# Fitting a minibinder to FliW, change by change

The target is the flagellar assembly factor FliW from an unclassified Pseudomonas, and the binder is a 75-residue miniprotein. Every structure and every shift in binding described here is a computed prediction, with no measurement behind it.

Target sequence: MRDGKMSTHQKDPLNDLTDFNDRTLNGWVPDVIPSDPIEFRLRRAGDYYLYQEIRAPGAFLLEKRFPALPPSDFVFRFDCNIQLNFEVTLTSFEDNEIVIVPVVGSPNWTTLTIPFTLSRAHERGVKLLFAISFGRHFEPPAALSIDNLHLIQVPA

Starting binder: LPHRNLERFTTNAKPLDPDGKEYTATALIDLDTGEIVELDVTADDGSSTDGVPDDTMAQLDNRAVFIIYMQLRNR

This is the structural model for those sequences.
Amino acid sequence: MRDGKMSTHQKDPLNDLTDFNDRTLNGWVPDVIPSDPIEFRLRRAGDYYLYQEIRAPGAFLLEKRFPALPPSDFVFRFDCNIQLNFEVTLTSFEDNEIVIVPVVGSPNWTTLTIPFTLSRAHERGVKLLFAISFGRHFEPPAALSIDNLHLIQVPA
Amino acid sequence: LPHRNLERFTTNAKPLDPDGKEYTATALIDLDTGEIVELDVTADDGSSTDGVPDDTMAQLDNRAVFIIYMQLRNR
């Protein structure tokens, strides 16, 4: 084991998991619009996920602030069960990074993995917006189901 | 007919097709629910969208919705 010199200037890489199993949002803040309720639903015993009914074109928005970070590569991963086509947007407001991923819907739970990069240090933290948007090309009502939001800093 | 609190938004950032062609979207939004009750997407160069592939139009819709919601949350 290395002595304490490494511990004074090292932080564990960010590894933030939101599994909804405690029925909390783990610091993710939903947008106040649309006003449709979000729910914690049971996928199987002990395994809750986040749910929203989709009745019209719109977006599902979650944001979370993270502590000070150096320039880094990241992976954002989440599970989804969304049978309509949609678009995922991942935005870091302080870095002006925007990643846009069009997604073909699936009748099954799938895992999406989205790499992104913070290009500079963020001494006061960074706010990440996670958005799922839907246009007119679906038969309402539809279901948005997500789980296991996982932000992983790739070690340098 | 229900009385709705409606407001019209026009995208201030441009949705792009895969070739980088710019579009403008206009949405009519119910401010109480966040529902988009009307959405129109038009090409900035004035060309018809009739020949645009359906998958491209769906992507433009999805991007327009994101842009409009960002404008809505920032008002």

The starting design lays a helix across the target's strands. Near one end, binder D61 meets the target loop carrying R136 and H137, while L39, on a binder strand, also reaches R136. In the middle, binder N62, R63, V65 and F66 cover the area around the target's E87, T89 and S133. Farther along, binder Y69, M70 and L72 pack against the target, and R73 pairs with its D31 and E63. Each mutant is made from, and compared with, the best design so far, called the baseline.

## 1. L39Y

Does L39Y weaken or strengthen binding to the target? It weakens it, by prediction. The leucine, on the binder's third strand, packs against target R136 and forms a hydrogen bond to it through the backbone. Tyrosine keeps the packing but loses the bond, perhaps because its bulkier ring shifts the strand. Binder D61 gains packing on R136, and binder E35 leaves target A56.

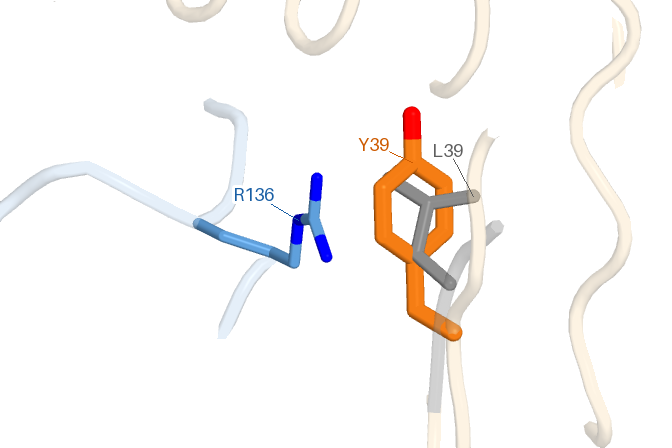
L39Y beside target R136, with the old side chain gray, the new one orange and target residues blue. The close-ups each come from a single predicted structure, whose polar contacts are dashed; the text goes by what most predictions agree on, which may be fewer bonds.

## 2. R63Y

Is R63Y an upgrade? No, a predicted downgrade. On the binder's helix, R63 lies against target E87, making a salt bridge and a backbone hydrogen bond. The tyrosine mutant cannot be placed reliably, so its contacts are unknown. The likely cost is the positive charge that complements the glutamate.

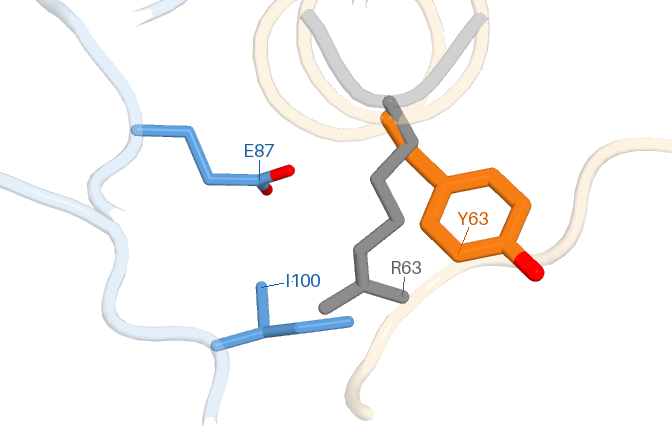
R63Y with target E87 and I100.

## 3. A58L

Does the A58L mutant hold on to the target more tightly? Seemingly not; its modelled grip loosens. The small helix residue A58 rests on target H137, whereas leucine touches target N85 instead. The larger side chain may not fit the spot beside the histidine.

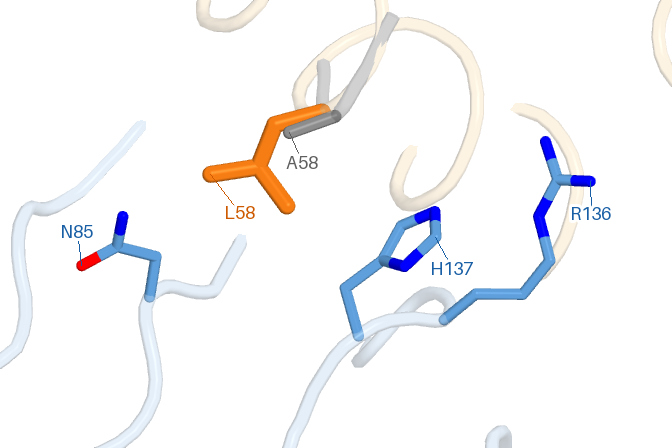
A58L among target N85, R136 and H137.

## 4. D61T

Does D61T strengthen binding or weaken it? It is predicted to weaken it greatly. Binder D61 forms a salt bridge with target R136, hydrogen-bonds to that residue's backbone, and both bonds to and packs on target H137. No dependable complex emerges with threonine, which probably lacks the charge and reach to engage this loop.

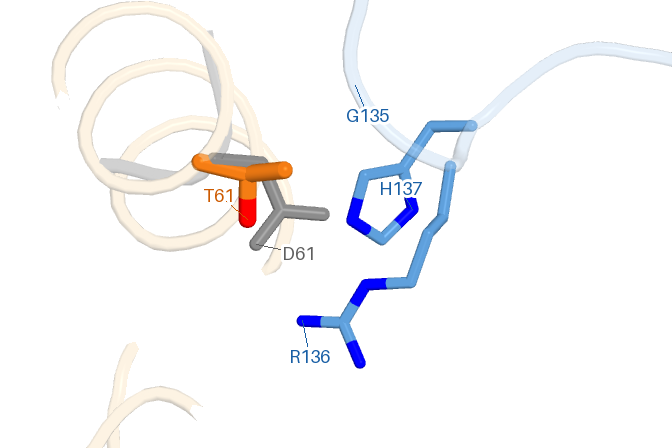
D61T, overlaid on the baseline pose, with target G135, R136 and H137.

## 5. A58T + D61E + V65A + R73T

Is A58T + D61E + V65A + R73T an upgrade? No, a steep computed downgrade, with no trustworthy placement. All four changes lie on the helix. Positions 58 and 61 face the target's R136 and H137 loop, V65 covers target G58 and S133, and R73 bridges to target D31 and E63. Alanine offers less packing surface and threonine cannot form salt bridges, but the mutant does not reveal which change matters.

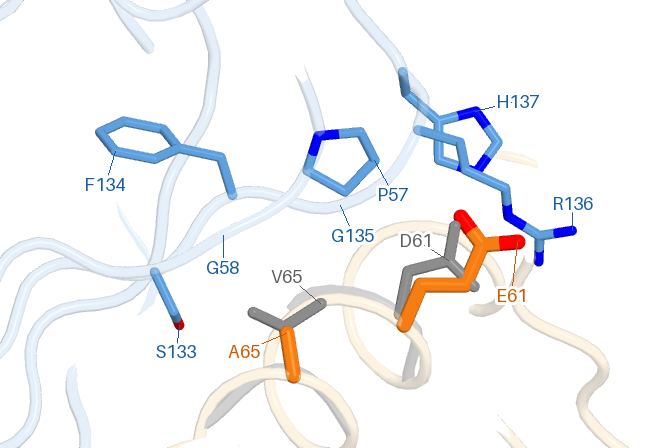
V65A and D61E, overlaid on the baseline pose, near target P57, G58 and S133 through H137.

## 6. D32Q + L39K + A58Y + M70K

Does D32Q + L39K + A58Y + M70K hold the target more tightly? Seemingly not; its predicted grip is far looser and its position uncertain. Binder D32, in a loop, has no lasting contact to lose. L39K brings a positive charge toward target R136, A58Y adds bulk beside target H137, and M70K puts a charge where methionine packs on the target's nonpolar F93 and L129. Any of those three could contribute.

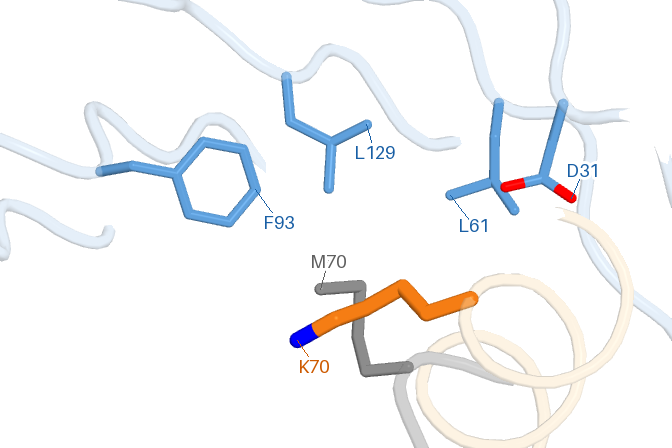
M70K, overlaid on the baseline pose, with target D31, L61, F93 and L129.

## 7. D32A + I36R + L39M + R73N

Does D32A + I36R + L39M + R73N weaken or strengthen binding? It weakens predicted binding sharply, leaving no credible pose. Besides the noncontacting D32, it replaces the binder's loop isoleucine on target P57, its leucine on target R136, and its arginine paired with target D31 and E63. Losing that charge pairing is a plausible cause, though it cannot be separated from the other changes.

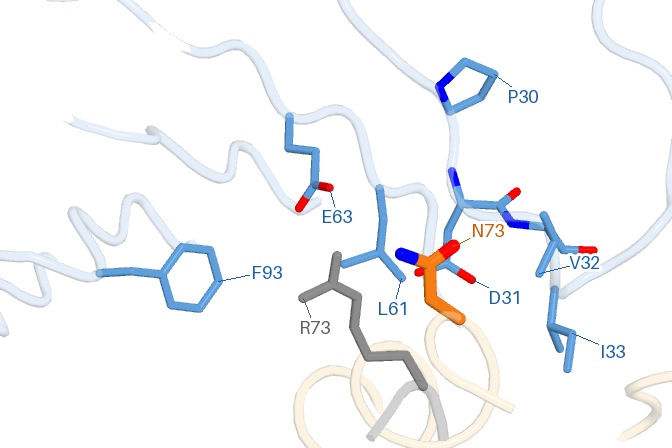
R73N, overlaid on the baseline pose, with nearby target residues including D31, I33 and E63.

## 8. D61N

Is D61N an upgrade? No, a large predicted downgrade, and the mutant finds no convincing placement. Asparagine has nearly the size and shape of aspartate and can still form hydrogen bonds, but it is neutral. That points to the negative charge, and its salt bridge with target R136, as the important feature.

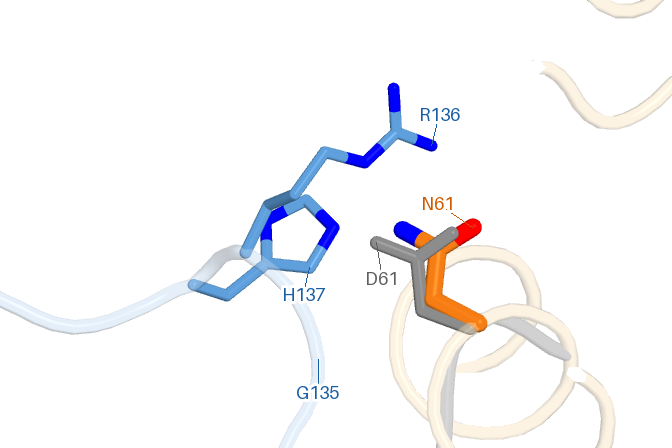
D61N, overlaid on the baseline pose, beside target G135, R136 and H137.

## 9. D61E

Does the D61E mutant hold on more tightly? Seemingly yes, by prediction, and it becomes the baseline. Glutamate preserves the salt bridge with target R136 and the hydrogen bonds to the R136 backbone and to H137, while its packing moves from H137 to R136. Binder M57 now rests on H137 and binder N62 bonds to the backbone of target N85, although binder E35 leaves target A56.

The extra methylene may let the same charge reach the loop while the helix settles more comfortably. This also suggests that mutant 5 suffers from its other changes, or from the combination.

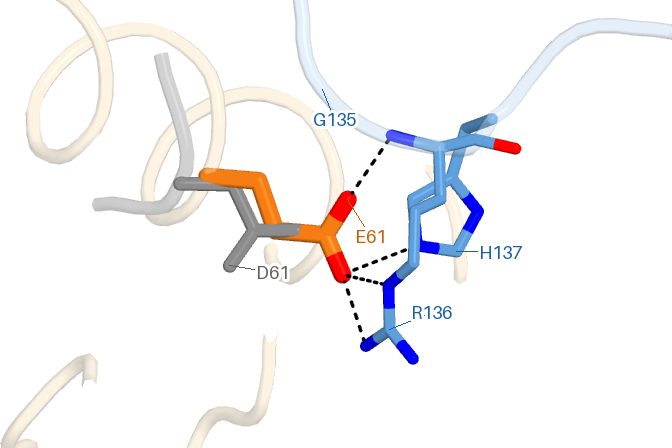
D61E with target G135, R136 and H137.

## 10. R73E

Does R73E strengthen or weaken binding? It weakens it heavily in the prediction, and no reliable complex forms. Arginine at this end of the helix bridges to target D31 and E63, despite the like charge of target K127 nearby. Glutamate would presumably be repelled by both acids. The neutral replacements in mutants 5 and 7 also fit a need for positive charge here.

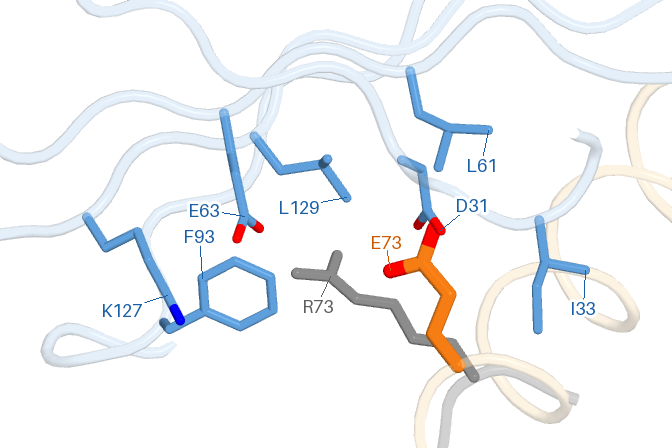
R73E, overlaid on the baseline pose, among target residues including D31, E63 and K127.

## 11. N62K

Is N62K an upgrade? No, a major computed downgrade, with the binder's placement unresolved. Binder N62 hydrogen-bonds to the backbones of target N85 and G135, bonds through its own backbone to target S133, and packs on F86, S133 and F134. A compact amide can both donate and accept hydrogen bonds. Lysine is longer and only donates, so it probably cannot fill this niche.

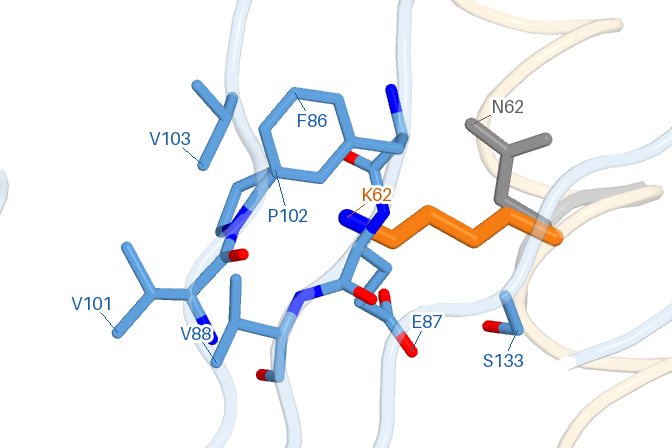
N62K, overlaid on the baseline pose, among target residues including F86, E87 and S133.

## 12. I29V

Does the I29V mutant grip the target more tightly? Seemingly not; its predicted hold stays similar. Position 29 is on the binder's second strand, and neither side chain makes steady contact with the target. Valine suits a strand and is only one carbon smaller. The baseline keeps its isoleucine.

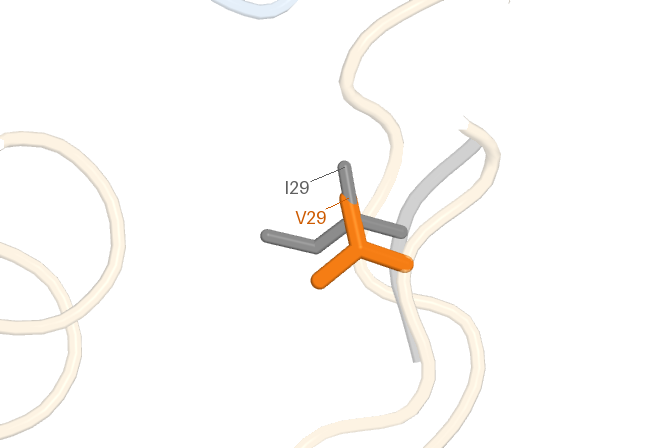
I29V, with no target residue close enough to draw.

## 13. A13E

Does A13E weaken or strengthen binding? It strengthens predicted binding and is carried into the baseline. Neither alanine nor glutamate at this binder loop position has a lasting contact with the target, and the only difference at the interface is that binder N62 stops packing on target S133. The contacts do not explain the gain.

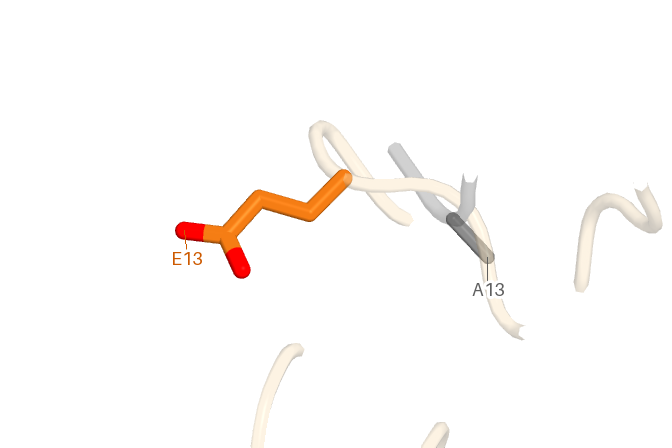
A13E, with no target residue in drawing range.

## 14. T56V

Is T56V an upgrade? No, a modelled downgrade. Replacing a hydroxyl with a methyl on the binder's helix makes or breaks no steady target contact at that position. However, neighboring M57 leaves target H137, while binder N62 regains its packing on target S133. A small shift of the helix might be responsible.

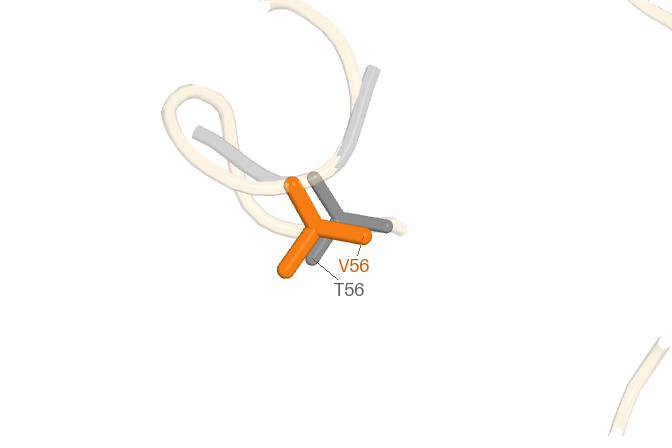
T56V, with no target residue near enough to show.

## 15. E61A

Does the E61A mutant hold on more tightly? Seemingly not; its computed grip loosens drastically, and its pose cannot be trusted. In the baseline, E61 forms a salt bridge with target R136, bonds to its backbone, and packs on both R136 and H137. Alanine can supply no polar side-chain contact. With threonine and asparagine faring similarly, an acid seems to be required.

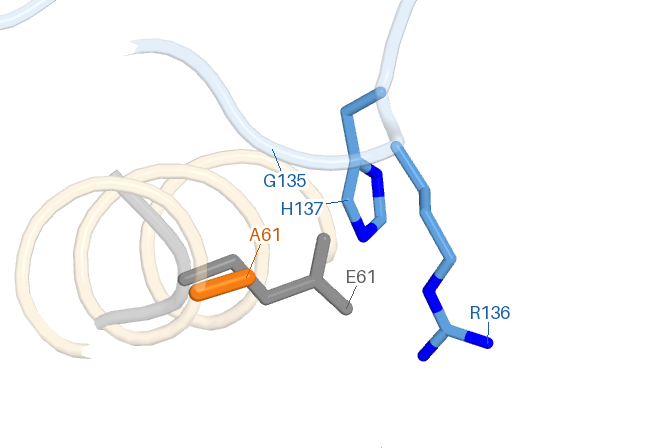
E61A, overlaid on the baseline pose, with target G135, R136 and H137.

## 16. E35Q + L39S + D55I + A58L

Does E35Q + L39S + D55I + A58L strengthen or weaken binding? It is predicted to weaken it severely, with no dependable placement. Binder E35 only grazes target P34, and D55 only brushes target N85. Serine at 39 offers little surface to pack on target R136, and A58L already scores poorly alone in an earlier baseline. Those two are reasonable suspects, but their shares are unknown.

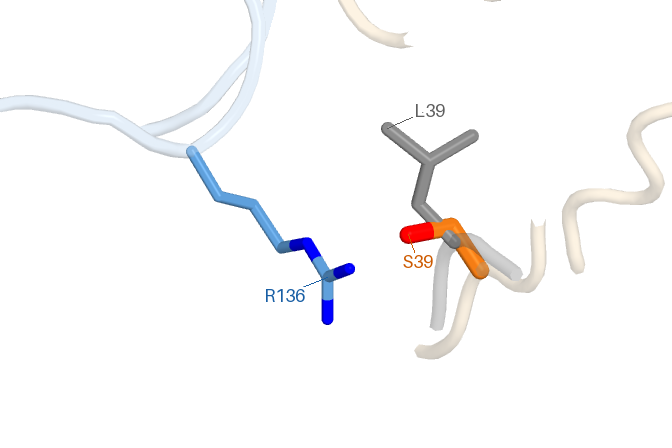
L39S, overlaid on the baseline pose, beside target R136.

## 17. Y23F

Is Y23F an upgrade? No, more of a predicted sidegrade. The change removes a hydroxyl from a ring on the binder's second strand, and neither ring holds a contact with the target. The hydroxyl appears to matter little, and tyrosine stays in the baseline.

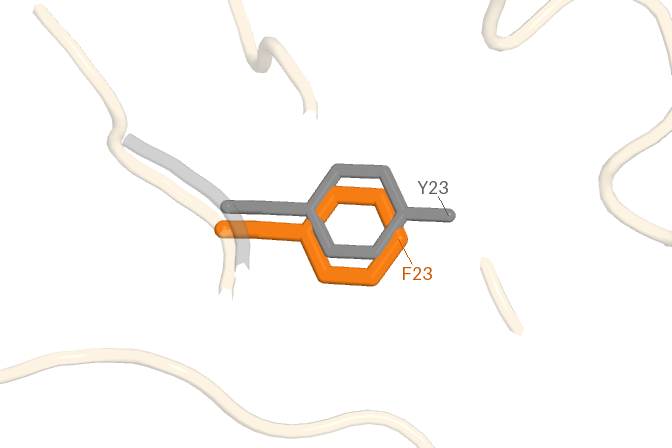
Y23F, with no target residue close enough to show.

## 18. H3N + T10V + V52L + F66H

Does H3N + T10V + V52L + F66H hold the target more tightly? Seemingly yes, by prediction, and all four changes enter the baseline. Binder positions 3 and 52, in loops, and 10, on the first strand, make no steady target contact before or after. On the helix, F66 packs against target T89, L129 and A131, whereas histidine keeps only T89. Binder D55 gains a hydrogen bond to target N85, and binder N62 loses its backbone bond to target S133.

A smaller, more polar ring may suit the area around the threonine, or the other changes may steady the binder's fold. No single change can take the credit.

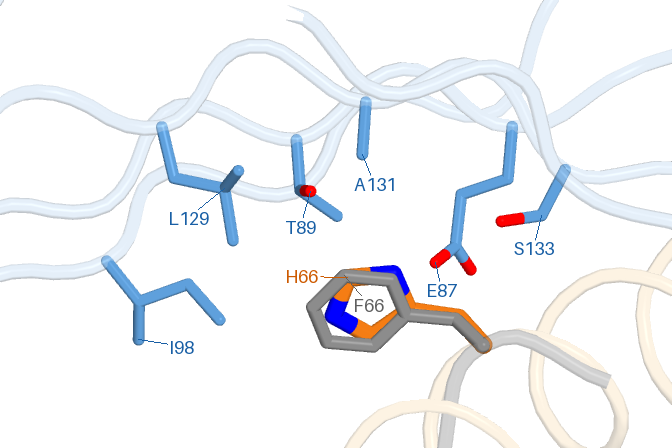
F66H with target E87, T89, I98, L129, A131 and S133.

## What FliW wants from a binder

The best design overall carries H3N + T10V + A13E + V52L + D61E + F66H. It is predicted to bind far better than the start, with a confidently modelled interface.

Final binder: LPNRNLERFVTNEKPLDPDGKEYTATALIDLDTGEIVELDVTADDGSSTDGLPDDTMAQLENRAVHIIYMQLRNR

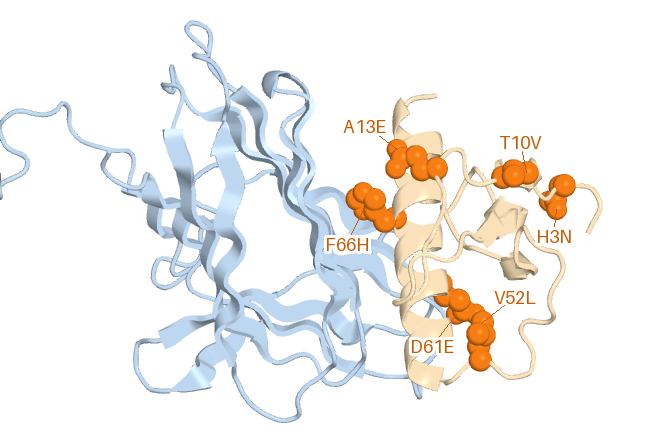
The whole final complex, with the target pale blue, the binder pale orange and side chains that differ from the start as orange spheres.

The predictions favor a helix with complementary charges along its face. Binder position 61 needs an acid for target R136, preferably glutamate. Arginine is favored at 63, against target E87, and at 73, against target D31 and E63. Between the charges, asparagine at 62 suits the exposed backbone of target N85 and G135.

Packing fills out the interface. Binder M57 and a small A58 rest on target H137, Q59 on P102, V65 on G58, and H66 on T89. Binder Y69 covers target I33, G58 and A59, and M70 covers target L61 and L129, though none of these positions except 58 is tested alone. At the edges, binder L39 bonds through its backbone to target R136, and D55 bonds to target N85.

The predictions argue against a neutral residue at binder position 61, an acid at 73, lysine at 62, tyrosine at 39 or 63, and extra bulk at 58. Changing several contact residues at once also fares badly, while positions away from the interface can shift predicted binding in either direction.